# Mutating a nanobody against ThiS

The target is the thiamine biosynthesis protein ThiS from Alteromonadaceae.

Target sequence: MIPVFINGQALKVDENLNLQQVLLLATEPLQLDLANIAVAFNQHIVPKSQWSEQGCREGDQIDVFSAVAGG

Starting nanobody, numbered sequentially along the chain: QVQLQESGGGLVQPGGSLRLSCAASGRTSNIAAMSWFRQAPGKEREFVATANASFTSTFYADSVQGRFTVSRDNAKNTVYLQMNSLKPEDTAVYYCAIYRRPDPYDSESYWGQGTQVTVSS

In silico complex, binder last:
Amino acid sequence: MIPVFINGQALKVDENLNLQQVLLLATEPLQLDLANIAVAFNQHIVPKSQWSEQGCREGDQIDVFSAVAGG
Amino acid sequence: QVQLQESGGGLVQPGGSLRLSCAASGRTSNIAAMSWFRQAPGKEREFVATANASFTSTFYADSVQGRFTVSRDNAKNTVYLQMNSLKPEDTAVYYCAIYRRPDPYDSESYWGQGTQVTVSS
């Protein structure tokens, strides 16, 4: 188990999970639609097509952004 | 305490189909996600497929996209992997994993013992 940070909140996850699986785990209680989010991994945008190829390490910073209403 | 038992593996010809089952028992509340992994001899464990608990979001490795499908039987707490158009490269031990999220800071992972799939002419 390793800690990763989802929007600044720590979550301990199995170290074998890829970013796709971590996002599913982190967002399930929130019922978010993963089709409508953007993700920054250590301050770099990761396209949805690459989530299953991105591994996670202890302390990784994962920021999830949903679609925003105009301002 | 979740116990997982995979079944449905076997020997099949290329182009054939198999359906793997993963039966969960014990404390199955707060399941947030599940996955299938596989490991061929001499290779590292490889991601195959994942789904959230409601199966509204499913994702597959590129090597299996369009050929494999995950599904669930709510009445029996059983997860399935339907494998079609099987290739020799799919030969591996297949593992089911279930992830619980009992609180905002932790997750629990549970793994089955694996079931062998062999695709050979």

All structures and binding effects described here are computed predictions, not measurements.

1. Engineered into the starting design, A33L and S107I are predicted to tighten binding. The starting nanobody has no reliable placement on ThiS, but this variant does: L33 in CDR1 lies against target helix residues Q21, L24 and L25, and I107 in CDR3 meets target L11 and L25. The larger hydrophobic side chains plausibly cover this leucine-rich patch better, though their contributions cannot be separated. This variant becomes the baseline.

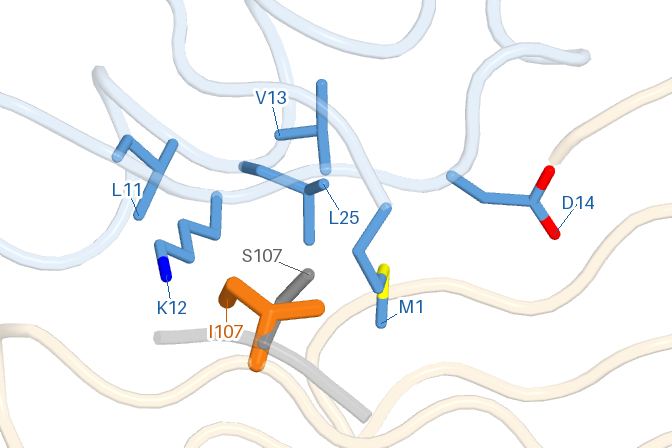
S107I beside target M1, L11, K12, V13, D14 and L25, with the old side chain gray, the new one orange and target residues blue. Here and below, any dashes link polar atoms that lie close in one sampled model; the text counts only contacts that most of the models share.

2. The T50N, F59W, R101S variant is predicted to bind more weakly than the baseline. In CDR2, N50 trades packing on target Q21 for a hydrogen bond to Q20, while W59 keeps target Q20 but exchanges L24 and L34 for S52. In CDR3, S101 loses the arginine's hydrogen bond to the target L25 backbone and only grazes P29. Either the lost leucine contacts or the shorter reach could be responsible, and none of the mutations is kept.

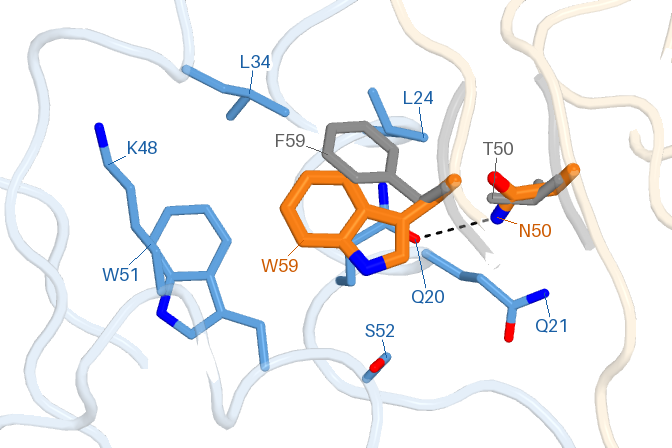
F59W and T50N with target Q20, Q21, L24, L34 and S52.

3. If you make Y105L, predicted binding stays put. Either side chain at this CDR3 position rests against target Q9, so the ring and hydroxyl seem to add little. Binder F47 loses its contact with target S52 at no evident net cost. The baseline keeps Y105.

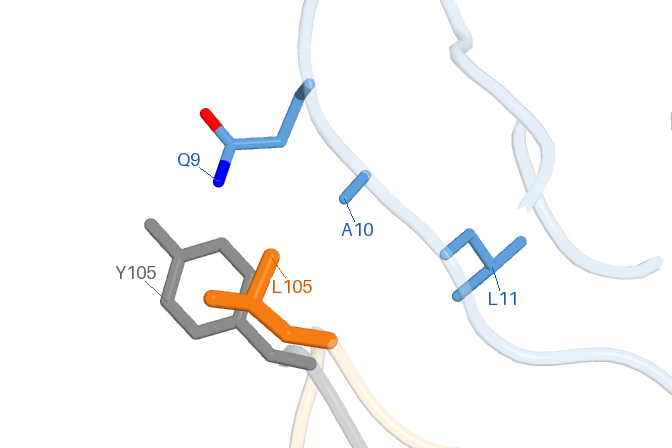
Y105L with target Q9, A10 and L11.

4. The F59I, I107E variant looks, in the model, like a far worse binder than the baseline. No dependable complex emerges. In the baseline, F59 covers target Q20, L24 and L34, and I107 sits on target L11 and L25. A carboxylate beside those leucines is probably costly, although losing the aromatic ring may also matter. Both mutations are dropped.

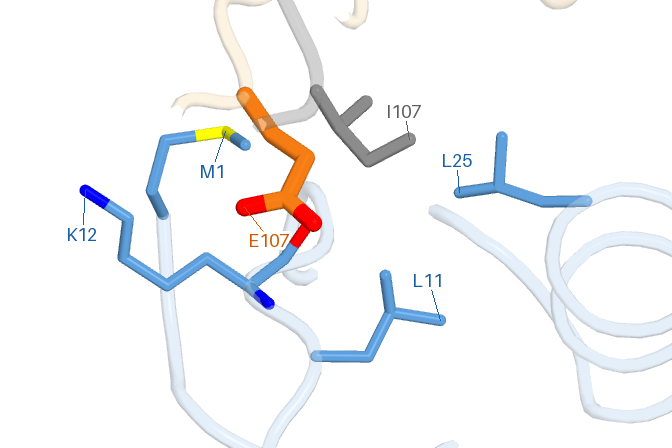
I107E with target M1, L11, K12 and L25.

5. Introduced into the baseline, R101K is expected to preserve binding. The arginine hydrogen-bonds to the target L25 backbone and leans on P29, whereas the lysine bonds to the backbone of target L25, A26 and E28. Carbonyls exposed at the end of a helix generally welcome a long, positively charged donor, and apparently either residue serves. R101 stays.

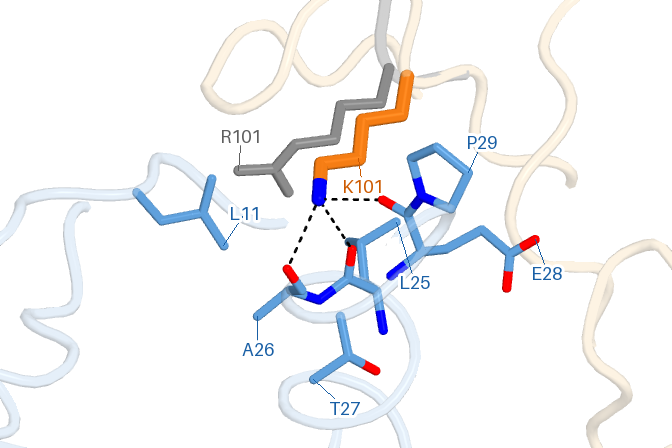
R101K with target L25, A26, T27, E28 and P29.

6. The Y99H variant is predicted to bind more strongly than the baseline. This CDR3 tyrosine touches target D14 and L17, and the histidine keeps only L17. Other binder residues make new contacts, however: D106 with target K12, I107 with target V13, and framework W111 with target D14. The smaller ring may let CDR3 settle closer to the target strand. H99 is carried forward.

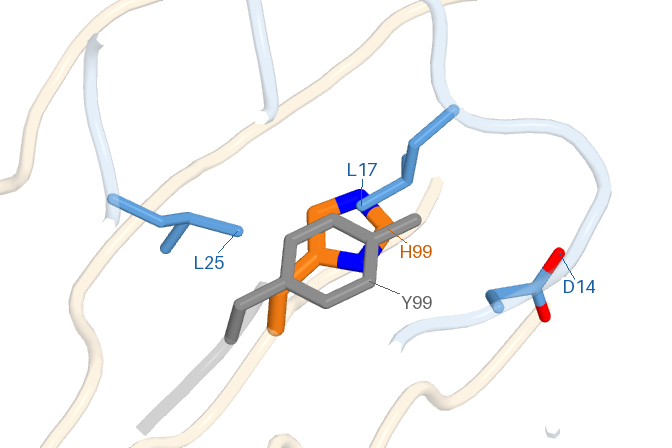
Y99H with target D14, L17 and L25.

7. Make L33I and S109Q together, and modelled binding goes down. I33 adds target L17 to the leucine's contacts, and Q109 reaches target M1 as well as D14. Meanwhile, binder Y105 and I107 both lose their main-chain hydrogen bonds with the target K12 backbone. That strand-like pairing may be worth more than the added contacts, and the baseline stands.

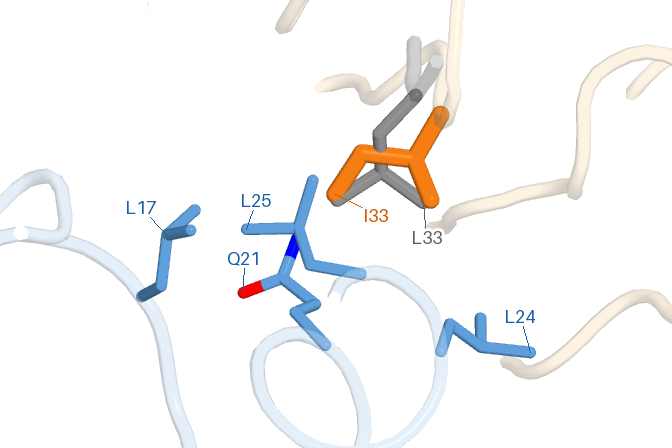
L33I with target L17, Q21, L24 and L25.

8. The T50L, S57V, S109N variant is predicted to be a far worse binder than the baseline. It cannot be placed on the target with confidence. In the baseline, T50 lies against target Q21, S57 skims target L24 and S109 touches target D14. Larger side chains could crowd these sites, but there is no trustworthy structure to show which matters. All three are discarded.

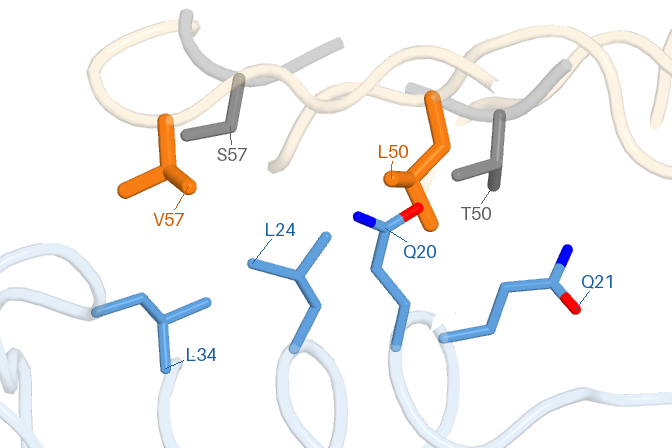
T50L and S57V with target Q20, Q21, L24 and L34.

9. On its own, S109Q loosens predicted binding. The glutamine again adds target M1 to the serine's D14 contact, and binder H99 gains a hydrogen bond to target D14. But binder Y105 loses both its packing on target Q9 and its backbone bond with K12. The longer side chain seems sufficient to disturb the CDR3 pairing, and S109 is retained.

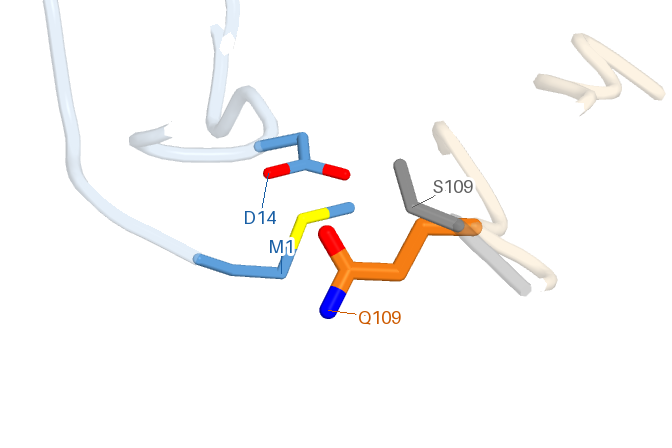
S109Q with target M1 and D14.

10. The single L33I variant is expected to bind more weakly than the baseline. Both isomers contact target Q21, L24 and L25, and the only loss is binder D106 against target K12. Branching nearer the backbone may fit this helix less comfortably, but the contacts do not really explain the result. The baseline is unchanged.

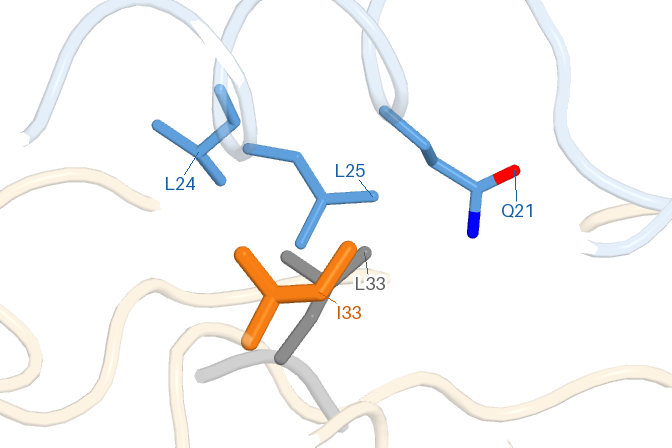
L33I with target Q21, L24 and L25.

11. If you combine A32V, L33I and I107T, computed binding goes up. Where A32 only brushes target L25 and E28, V32 packs against both and against P29. I33 keeps the same helix contacts as leucine. T107 gives up target V13 but retains L11, L25 and the main-chain bond with K12, and its hydroxyl adds a hydrogen bond to the K12 backbone. Since L33I alone is unfavorable, the gain probably comes from V32, T107 or the combination. All three enter the baseline.

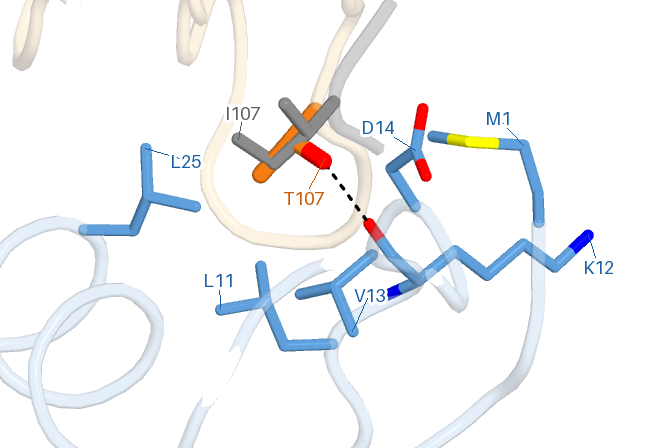
I107T with target L11, K12, V13 and L25.

12. The S35T, R100S variant comes out of the prediction as a far worse binder. The nanobody adopts a different pose, in which T35 touches target F65 in place of the serine's hydrogen bond to target Q21. Binder R100 has only a glancing contact with target L25, and S100 has no persistent one. The extra methyl at 35 may spoil a close polar fit, or the arginine may help shape CDR3. Neither mutation is kept.

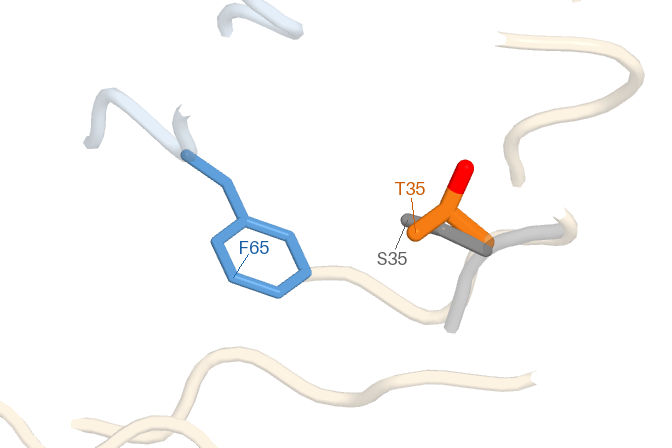
S35T with target F65, the old binder laid onto the new pose.

13. Built into the baseline, D106Q and E108W are predicted to loosen binding. Q106 makes a fuller contact with target K12 than the aspartate does, while W108, like the glutamate, hardly reaches target M1. Binder H99 also loses target L17. The tryptophan appears to find no surface to bury against, though either mutation could be at fault, and both are dropped.

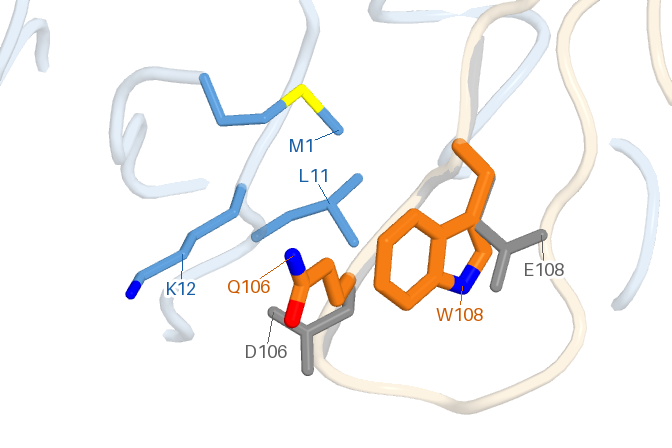
D106Q and E108W with target M1, L11 and K12.

14. The V32L, Y105L, T107Y variant is expected to bind far more weakly than the baseline. L32 loses target E28, L105 makes no lasting contact, and Y107 lies against target M1 and L25, having left L11. The hydrogen bonds from binder positions 105 and 107 to target K12 disappear, as do those from binder R101 to target L25 and A26. Y105L is neutral in an earlier background, so added bulk at 107 or 32 is the likelier cause. The baseline holds.

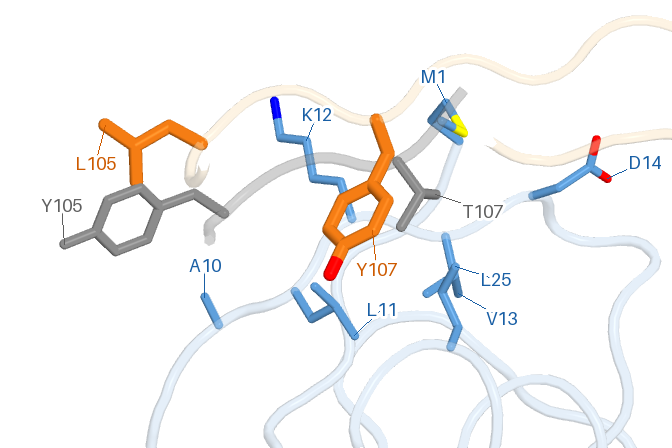
T107Y and Y105L with target M1, A10, L11, K12 and L25.

15. Make T107L alone, and predicted binding falls steeply. The leucine contacts target L11, V13 and L25 but forms neither hydrogen bond to K12. Farther away, binder V32 loses target P29, and binder N52 loses its hydrogen bond and packing with target E28. Isoleucine also lacks a hydroxyl yet supports the main-chain pairing in an earlier baseline, which suggests that shape matters: β-branched residues favor an extended backbone. T107 stays.

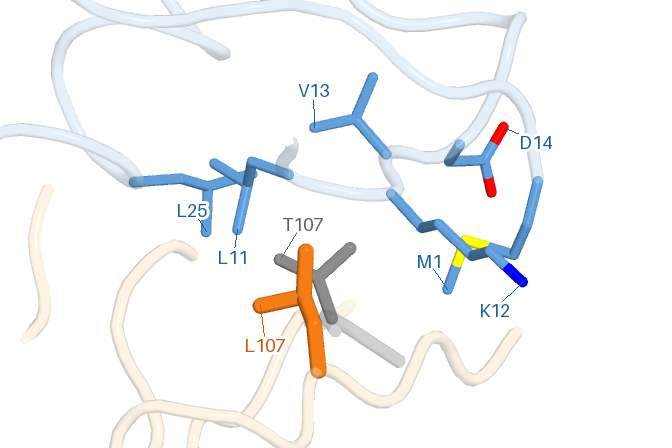
T107L with target L11, K12, V13 and L25.

16. The V32A, I33A, D106S variant looks like a far worse binder in the model, which finds no convincing pose for it. In the baseline, V32 and I33 together cover target Q21, L24, L25, E28 and P29, whereas D106 only skirts target L11 and K12. Stripping back the CDR1 side chains is therefore the likeliest explanation, although it is not isolated here. The variant is set aside.

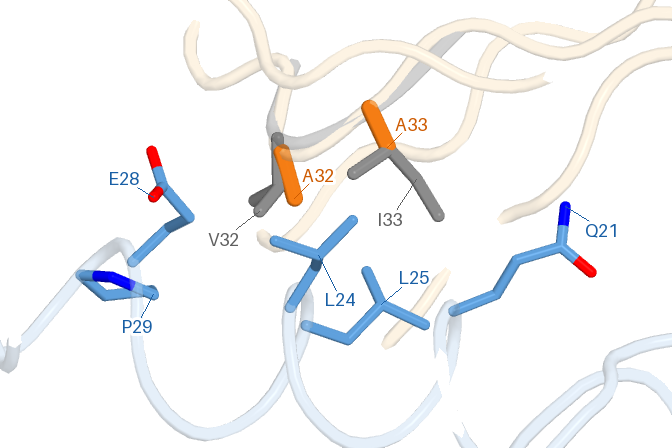
I33A and V32A with target Q21, L24, L25, E28 and P29, the variant laid onto the earlier design's pose.

17. Together, F55L, H99Y and T107S are expected to loosen binding greatly. Binder position 55 has no stable target contact with either side chain, and Y99 touches target D14 again alongside L17. S107 keeps both hydrogen bonds to target K12 but loses the packing on L11 and L25. The threonine methyl may therefore matter, but so may the return to tyrosine, already the poorer option at 99. None of these is carried forward.

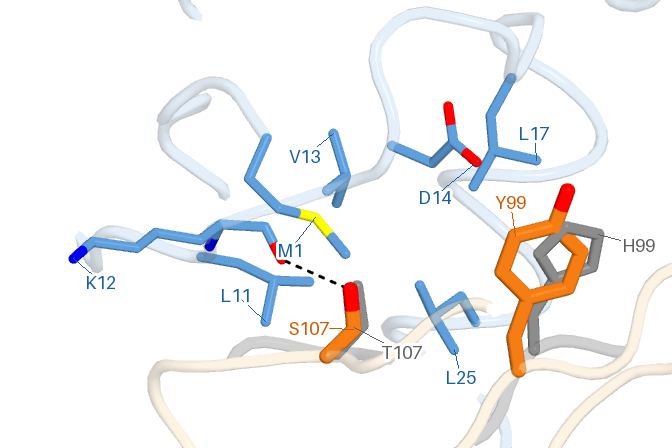
T107S and H99Y with target L11, K12, D14, L17 and L25.

18. The I33A, T107S variant is predicted to show far weaker binding than the baseline. The pose shifts and neither new residue holds a contact, while binder V32 loses target P29 and framework F37 loses target N16 and L17. Both positions are back to their starting residues, which supports the idea that their joint grip around target L25 anchors the complex. I33 and T107 remain.

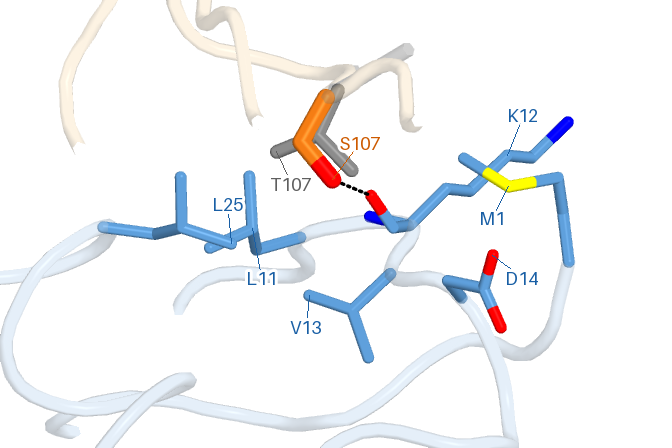
T107S with target L11, K12, V13 and L25.

19. If you make T107E, computed binding drops sharply. The threonine packs against target L11 and L25 and bonds to the K12 backbone, whereas the glutamate variant has no credible docking at all. Glutamate is longer, charged and unable to donate a side-chain hydrogen bond, so it probably suits neither the leucines nor the strand edge. The mutation is rejected.

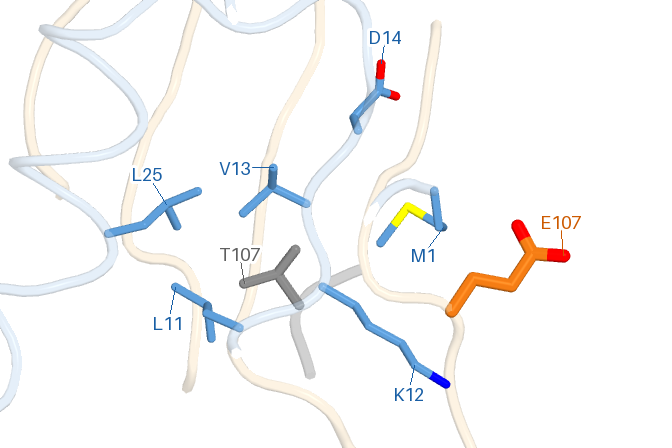
T107E with target L11, K12, V13, D14 and L25, the variant laid onto the earlier design's pose.

The best design overall is variant 11, which differs from the start by A32V, A33I, Y99H and S107T. It is predicted to bind far better than the starting nanobody, with moderate confidence in the modelled interface.

Final sequence: QVQLQESGGGLVQPGGSLRLSCAASGRTSNIVIMSWFRQAPGKEREFVATANASFTSTFYADSVQGRFTVSRDNAKNTVYLQMNSLKPEDTAVYYCAIHRRPDPYDTESYWGQGTQVTVSS

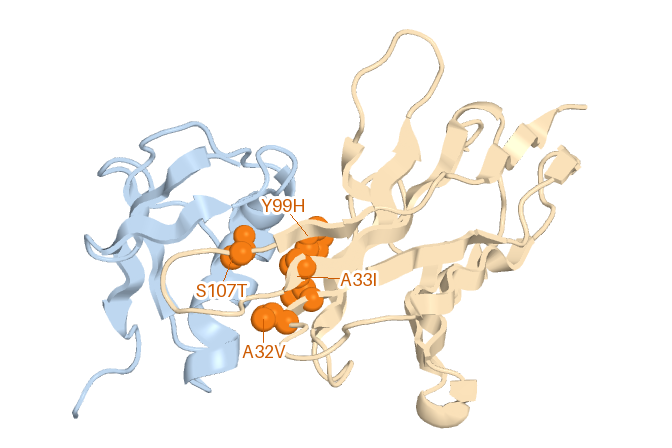
The final complex, with ThiS pale blue, the nanobody pale orange and the side chains that differ from the start as orange spheres.

The predictions favor a binder that covers the target's L11, L24 and L25 with compact side chains while pairing with its backbone at K12. Binder position 107 does both jobs and appears to want a β-branched residue: isoleucine is accommodated, and threonine combines packing with an extra hydrogen bond. In CDR1, the best design has valine at 32 and a medium-sized aliphatic residue at 33, where leucine beats isoleucine in the only direct comparison. In CDR3, the models prefer histidine to tyrosine at 99 and serine to glutamine at 109, and accept arginine or lysine at 101 to reach the backbone at the end of the target helix.

Around this core, binder S35, N52 and W111 hydrogen-bond to target Q21, E28 and D14 respectively, and binder F37, F47, T50 and F59 add packing, though none is tested alone. The predictions argue against leucine or glutamate at binder 107, and probably against tyrosine or serine there and alanine at 33. They also disfavor gaining peripheral contacts at the expense of the backbone pairing with target K12.